Mutating a minibinder against an ABC-type transport auxiliary lipoprotein

The target is an ABC-type transport auxiliary lipoprotein component domain-containing protein from Gemmatimonadota.

Target sequence: MRRWSLAFVLLAACYPTTTRPAMTPVPSADVAEWELFVPEATRALALALDADSIPVSRTEPNDGWLETPWFDARTLKPTTRRPLGDETVRLRAWIDPSQPNHSAITVEIVYRPVADPSRDGRSLERQVNAAHPVAQRVAAVMAKLVKLYGEPKVVSR

Starting minibinder: MFDFIEFAEEFLRRNGSPEERRYFAQLESRYFRRLLRVLREGDEGARREAERIAEKMIRFIAPAMQ

Predicted starting complex, target first:
Amino acid sequence: MRRWSLAFVLLAACYPTTTRPAMTPVPSADVAEWELFVPEATRALALALDADSIPVSRTEPNDGWLETPWFDARTLKPTTRRPLGDETVRLRAWIDPSQPNHSAITVEIVYRPVADPSRDGRSLERQVNAAHPVAQRVAAVMAKLVKLYGEPKVVSR
Amino acid sequence: MFDFIEFAEEFLRRNGSPEERRYFAQLESRYFRRLLRVLREGDEGARREAERIAEKMIRFIAPAMQ
């Protein structure tokens, strides 16, 4: 115990906590696997989304996290208005190690269909329809990245 | 779990490819970062994530232990 406790305390003093929220993607989120380690995959996704005017506001390459604020689906500009309806959306991505030199990328695009102050906002979030303009825009970005870094991933892994 | 990580690090140092060592190091770093959040904030979600990462580390090393 003393040896373990002492080593853990020293590591705790030197190690930062995770900057990624302990949040699970919506069940219908899109998944891909790329031949890149987590930091490189995170940066590649962030760069591609930014180049396509998606307002990425936070990128954590070492933790495999990327997010936008709530933004207007038509203008692609961030908004501080209370999110309600699919004209205001938010994108999040989880990048996780899947095997050596590979990362699993999970992307969700969500909206709030209802306003309910008695419920946690995350519990109200639903994935936008595949026909949604932002979903189509992001799907095109992902299709380009799959050509660069990976095979199309359908289901298993 | 800490004994397992020490074994795995030594095993990969001797027998692992650079890619395998980096992969395990990524899992280890992510595991400890969640444990620290649990200890500092009592974050139940971080605990569940740490458990999932531990399972992945074990699955990765288990074939090599045969």
């Amino acid at each position: 115990m003393r040896r373990w406790s002492l080593a853990f305390v020293l590591l705790a003093a030197c190690y930062p906590t995770t900057t990624r929220p302990a949040m699970t993607p919506v069940p219908s989120a899109d998944v891909a696997e790329w031949e890149l380690f987590v930091p490189e995959a995170t940066r590649a996704l962030a760069l591609a989304l930014d180049a396509d005017s998606i307002p990425v506001s936070r990128t954590e390459p070492n933790d495999g996290w990327l997010e936008t604020p709530w933004f207007d689906a038509r203008t692609l500009k961030p908004t501080t208005r209370r999110p309600l309806g699919d004209e205001t959306v938010r994108l999040r991505a989880w990048i996780d190690p899947s095997q050596p030199n590979h990362s699993a990328i999970t992307v969700e695009i969500v909206y709030r269909p209802v306003a309910d102050p008695s419920r946690d906002g995350r519990s109200l979030e639903r994935q936008v329809n595949a026909a949604h303009p932002v979903a189509q825009r992001v799907a095109a970005v992902m299709a380009k990245l799959v050509k660069l870094y990976g095979e199309p991933k359908v289901v298993s892994r | 779990m800490f004994d397992f990580i020490e074994f795995a690090e030594e095993f990969l140092r001797r027998n692992g490819s650079p890619e395998e060592r980096r992969y395990f190091a990524q899992l280890e770093s992510r595991y400890f970062r969640r444990l620290l959040r649990v200890l500092r904030e009592g974050d139940e979600g971080a605990r569940r994530e740490a458990e999932r990462i531990a399972e992945k580390m074990i699955r990765f090393i288990a074939p090599a232990m045969q």

Every structure and every verdict on binding here is a prediction drawn from a modeled interface, not a measurement.

The first variant combines R22M, L27I, S29L and F32Y, and it ranks worse than the starting sequence, which remains the parent. Methionine 22 still lies against target F37 but cannot keep the arginine's salt bridge to target E40, and binder R34 loses its hydrogen bond to target T18. Binder I27 stays on target P97, while L29 and Y32 pick up target Y15 and L11. The lost polar contacts may outweigh the new packing, though no single mutation can be blamed.

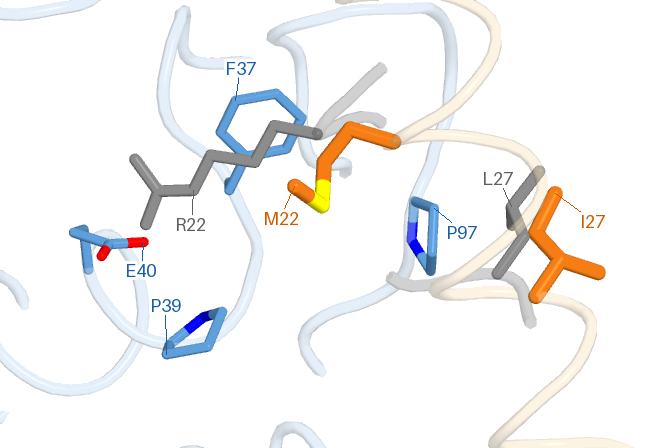
R22M and L27I near target F37, E40 and P97, with old side chains in gray, new ones in orange and target residues in blue. Throughout, dashed lines are the polar contacts of just the one model drawn; the text follows the consensus of the predictions, so the two can differ.

Together, R30L, R34V, L35F and L36A are predicted to be strongly deleterious. In the parent sequence, R30 and R34 form salt bridges with target D96 and D63, and L36 rests on target A12 and Y15. The variant has no reliable binding mode, perhaps because it offers hydrocarbon to an acidic patch while trimming a hydrophobic contact.

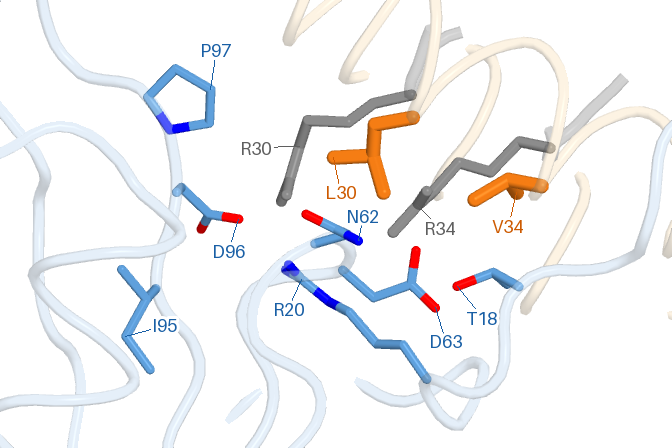
R30L and R34V beside target T18, R20, D63 and D96.

E49N ranks far worse. The glutamate, on the binder's third helix, sits against target A22, and with asparagine there the complex cannot be placed with confidence. That modest contact does not explain so large an effect.

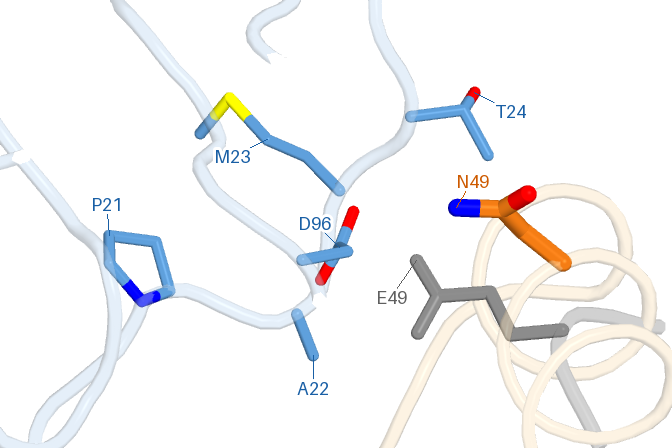
E49N with target P21, A22 and M23.

Q26M is expected to hurt badly. Glutamine 26, on the binder's second helix, leans on target V38, which would seem a reasonable partner for methionine, yet no convincing complex emerges. The polar amide may matter in a way that packing alone does not reveal.

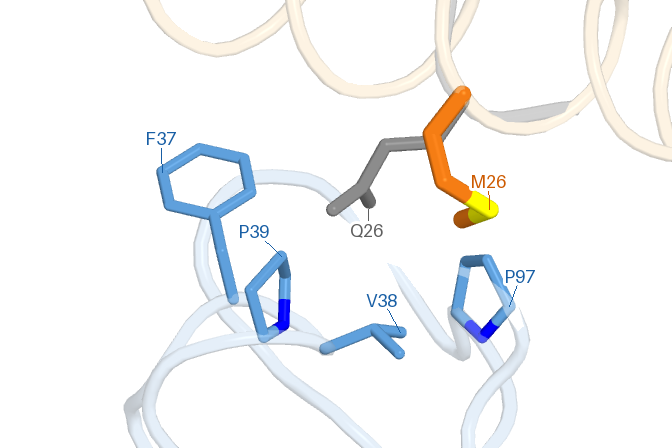
Q26M overlaid on the parent pose, near target F37, V38 and P39.

L39V underperforms by a wide margin in silico. Leucine 39 meets target F8 from the far end of the second helix. The shorter, beta-branched valine may fall short of that ring or weaken the helix, but the docking is too uncertain to tell.

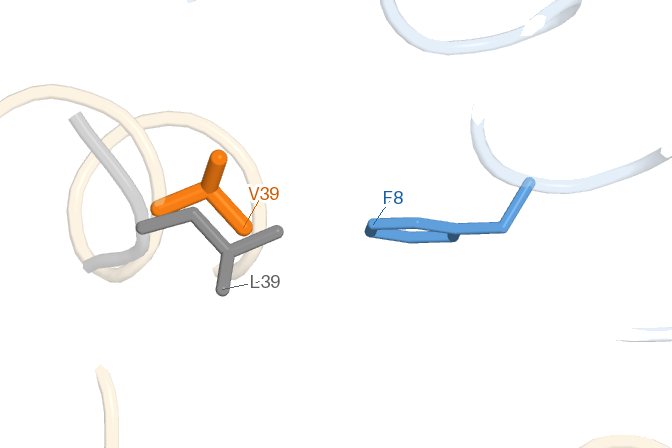
L39V overlaid on the parent pose, next to target F8.

With Y23I, the design ranks far worse. The binder's tyrosine spreads across target P97, S98, Q99 and P100, and without it there is no well-defined pose. Aromatic rings pair well with prolines, and isoleucine probably cannot cover this stretch as a flat ring does.

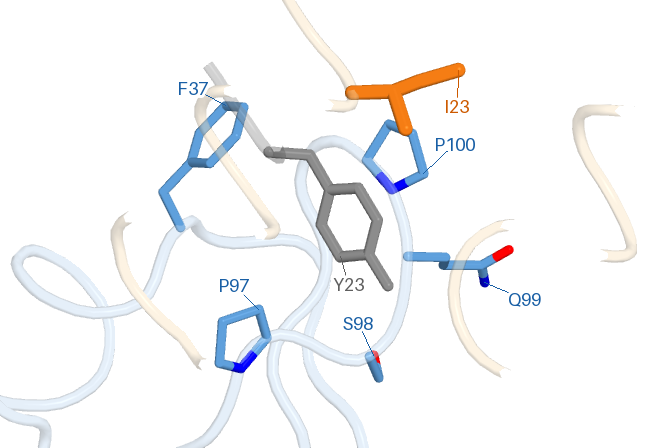
Y23I overlaid on the parent pose, along target P97 to P100.

E49R is predicted to be strongly deleterious. It reverses the charge beside target A22 and leaves the binder's placement unresolved. Repulsion from nearby target R20 is conceivable, but neutral asparagine also fares badly, so loss of the glutamate itself is the simpler inference.

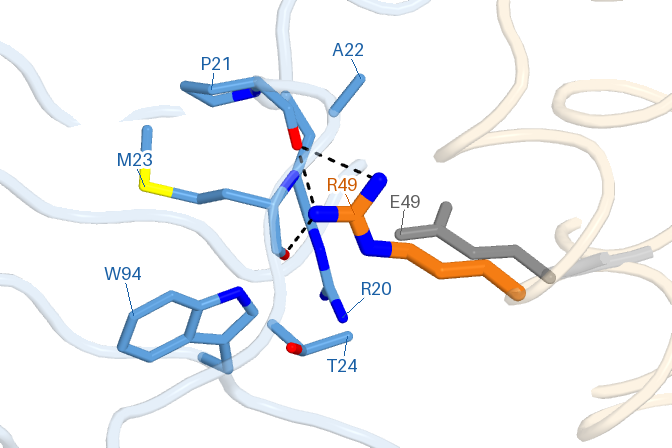
E49R among target R20, A22 and W94.

R30K ranks far below the parent sequence. Besides pairing with target D96, the arginine hydrogen-bonds to the backbone of target D63 and I95 and lies on P97, although it sits close to the like charge of target R20. Lysine yields no dependable complex, which suggests that positive charge alone does not satisfy this site.

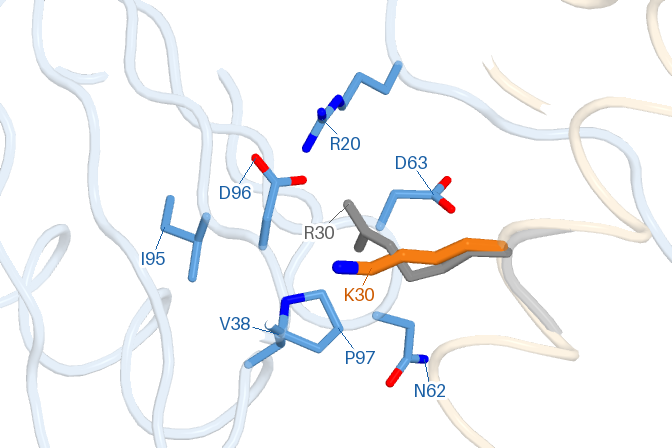
R30K overlaid on the parent pose, with target R20, D63, I95 and D96.

Y23V is expected to hurt a great deal. Valine offers even less surface than isoleucine to target P97 through P100, and again the binder finds no clear seat. Both results point to a need for the ring.

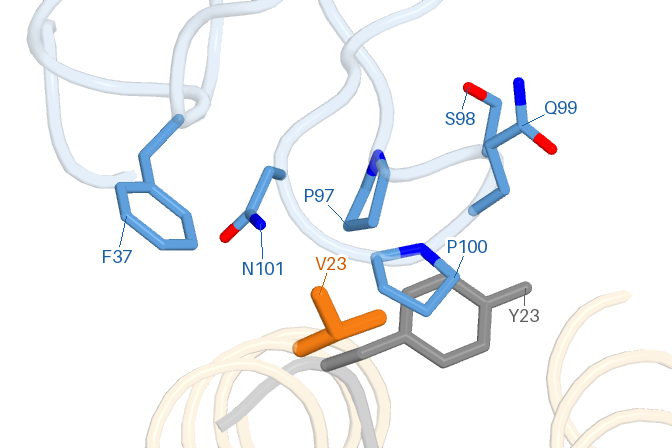
Y23V facing target F37 and P97 to N101.

A variant carrying F2Y, Y23K, L36I and R37L underperforms severely in silico. It alters the binder's contacts with target W4, the P97 to P100 stretch, and A12 and Y15, and removes an arginine that hydrogen-bonds to the backbone of target T18 and R20. No trustworthy pose remains. Losing the ring at position 23 could suffice, but the effects cannot be separated.

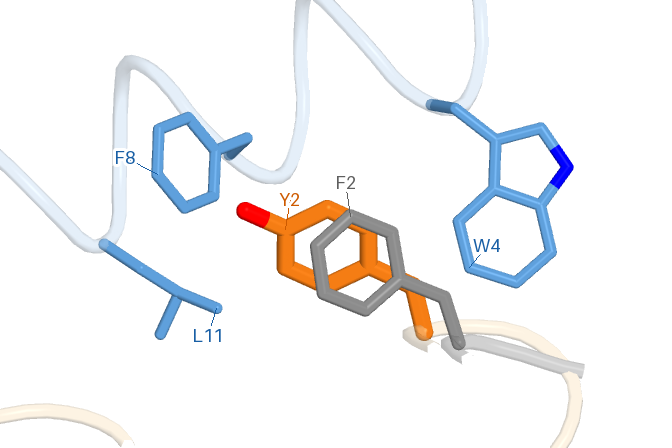
F2Y overlaid on the parent pose, near target W4, F8 and L11.

The combination of E19N, Y23F, R30Q and F32M ranks better and becomes the parent sequence. Binder N19 keeps target F37 and N101, and F23 covers the same stretch as the tyrosine, so the hydroxyl looks dispensable. Binder Q30 stays on target P97, giving up the arginine's salt bridge and its hydrogen bonds to the backbone, but also removing a positive charge near target R20. Binder M32 reaches target W4 and F8, where phenylalanine only grazed Y15, and binder R33 gains a main-chain hydrogen bond with target T18. Relief of repulsion may contribute, but no mutation is tested alone.

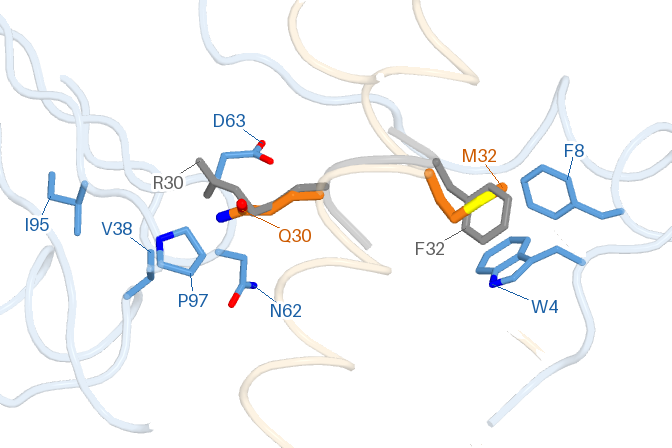
R30Q and F32M with target W4, F8, D63 and P97.

M32D is predicted to be neutral, and methionine is retained. Aspartate abandons target W4 and F8 at no evident cost, which argues against that packing as the main source of the preceding gain.

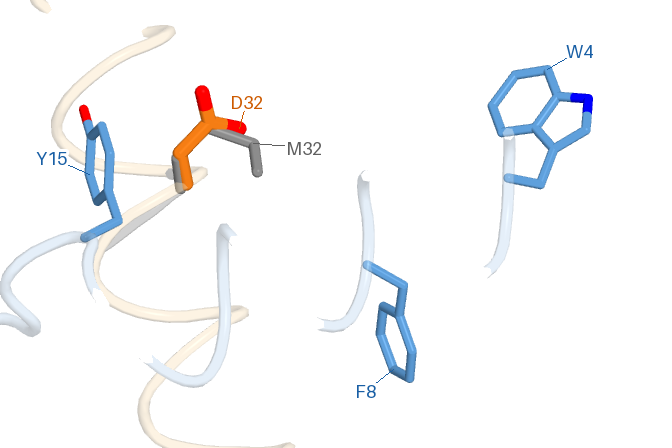
M32D near target W4, F8 and Y15.

R37W ranks about level with the parent sequence and is not kept. Tryptophan settles on target T19, replacing the arginine's contacts with target T17, T18 and the R20 backbone. Nearby hydrogen bonds rearrange: binder Q26 switches from the backbone of target V38 to that of N62, binder R34 gains target T19, and binder R33 loses its main-chain bond to target T18. The changes appear to cancel.

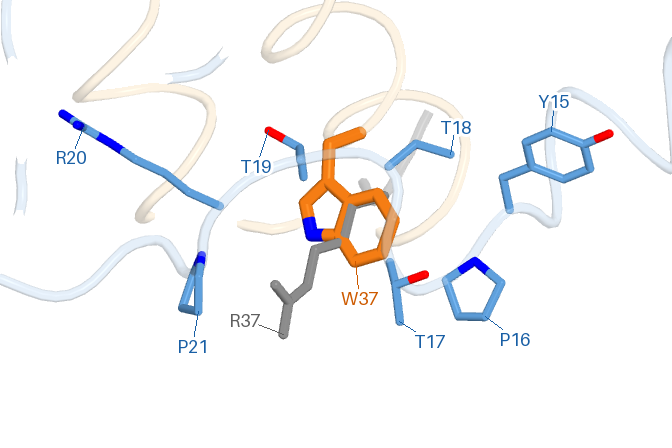
R37W against the target loop from Y15 to P21.

E20I, Q30N, R33H and K56L are jointly expected to hurt severely. In the parent sequence, E20, Q30 and K56 engage target P100 and P97, the lysine by a hydrogen bond to the backbone, while R33 lies along target T17 and T18 and pairs with D63. Disturbing both patches at once may be why no credible complex forms.

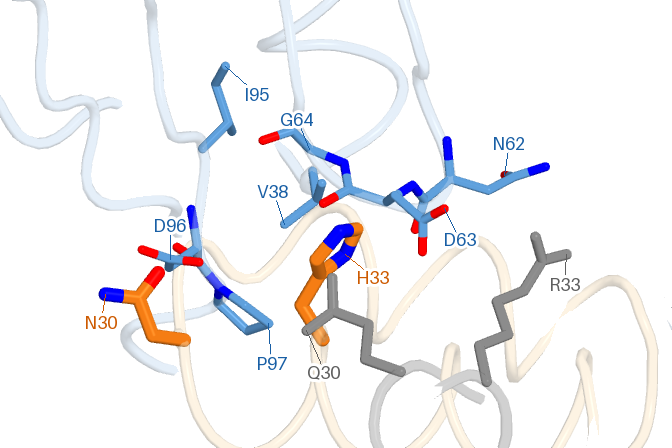
R33H and Q30N overlaid on the parent pose, near target N62, D63 and P97.

R37K outperforms the parent sequence in silico and is carried forward. Lysine keeps the packing against target T17 but drops the contact with T18 and the hydrogen bond to the R20 backbone. As with tryptophan, that bond seems unnecessary, although the contacts do not explain why lysine comes out ahead.

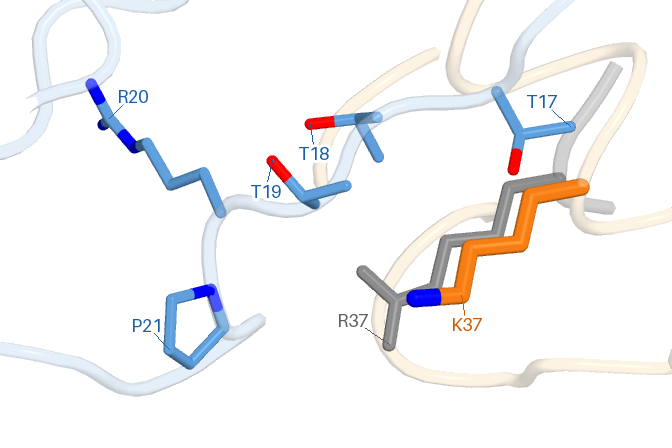
R37K beside target T17, T18 and R20.

Y31F is expected to make little difference, so the tyrosine stays. Neither ring at this second-helix position holds a lasting contact with the target, consistent with a hydroxyl that plays no part in the interface.

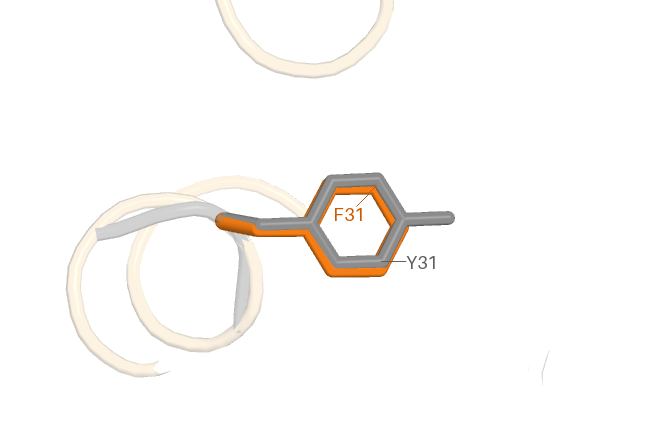
Y31F, with no target residue close enough to draw.

The variant with N19L, R22Y, Q26M and S29W ranks far worse. The binder shifts, positions 19 and 22 leave target F37, and the salt bridge to target E40 disappears. Methionine 26 lacks the glutamine's hydrogen bond to the target V38 backbone and only brushes P97, while binder W29 just grazes target N62. Binder E20 and E49 also lose their partners. Q26M is damaging alone in the starting sequence, so it is a plausible contributor.

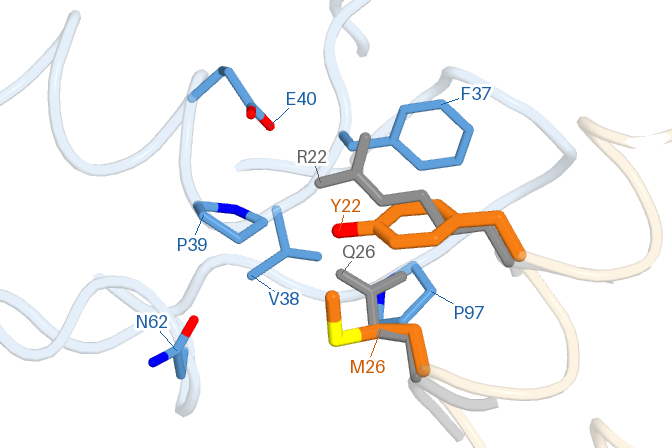
Q26M and R22Y with target F37, V38, E40 and P97.

D3E is predicted to be neutral and is not adopted. Neither acid at this first-helix position steadily touches the target, and an added contact between binder M32 and target Y15 brings no clear benefit.

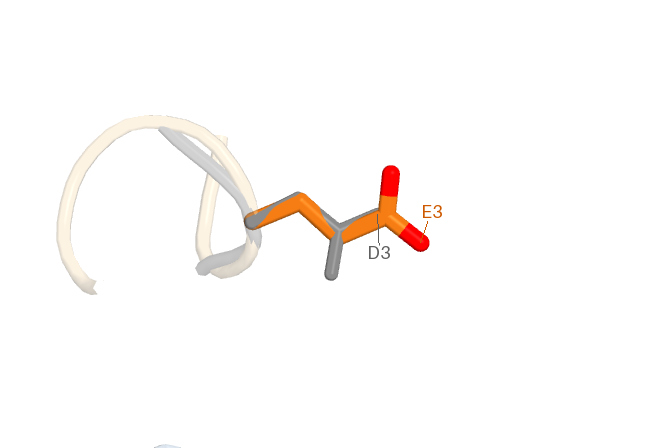
D3E, with no target residue near enough to show.

Combining R22I, Q26W, E28M and K37Y is predicted to be highly deleterious. The parent's E28 hardly reaches target W4, and position 37, on target T17, has already tolerated an aromatic ring. Suspicion therefore falls on losing the polar links from binder R22 and Q26 to target E40 and V38, though there is no reliable pose to confirm it.

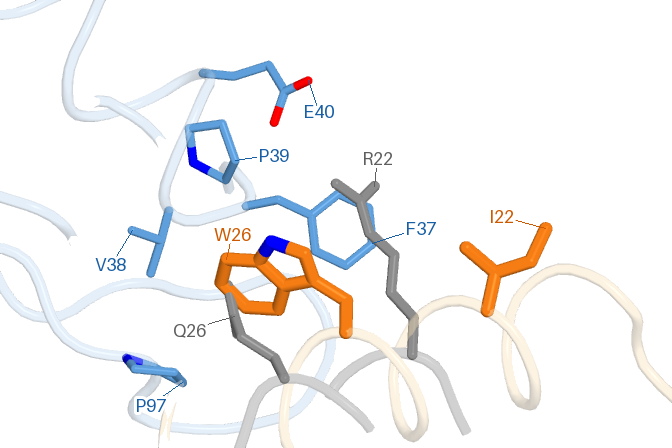
Q26W and R22I near target F37, V38 and E40.

The best design overall carries E19N, Y23F, R30Q, F32M and R37K. It ranks better than the start, and its interface is modeled with confidence.

Final sequence: MFDFIEFAEEFLRRNGSPNERRFFAQLESQYMRRLLKVLREGDEGARREAERIAEKMIRFIAPAMQ

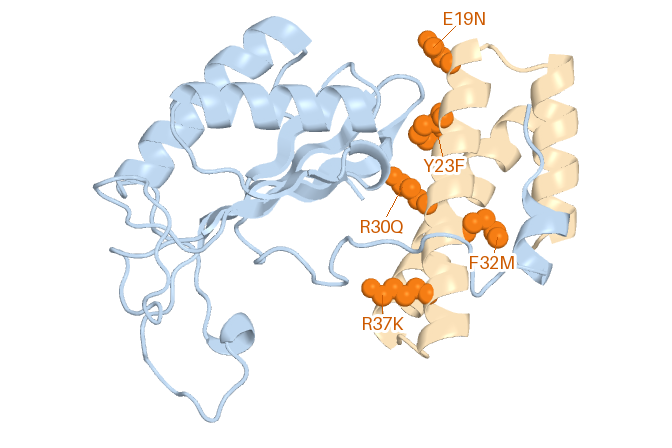
The final complex, with the target in pale blue, the binder in pale orange and the side chains that differ from the start as orange spheres.

The predictions favor a binder that lays its second helix across the target with a mix of aromatic, aliphatic and polar side chains. Position 23 calls for a ring, phenylalanine or tyrosine, over target P97 to P100, flanked by binder E20, L27, K56 and F60. Glutamine suits position 26, where it hydrogen-bonds to the target V38 backbone. Binder R22, paired with target E40, looks worth keeping, although it is only ever changed alongside other residues. At position 30 the best design has a neutral glutamine that rests on target P97 and bonds to the N62 backbone.

Farther along, binder R33, R34, K37 and R40 line target T17 and T18, with R34 also pairing with target D63, and lysine is preferred to arginine at 37. Binder L36 covers target A12 and Y15. Leucine at 39 and glutamate at 49 are favored more strongly than their contacts would suggest, whereas positions 3, 31 and 32 tolerate the single mutations tried.

The changes to avoid, on these predictions, are branched aliphatic residues at 23, methionine at 26, lysine at 30, valine at 39, asparagine or arginine at 49, and wholesale replacement of the polar contacts with hydrophobic side chains.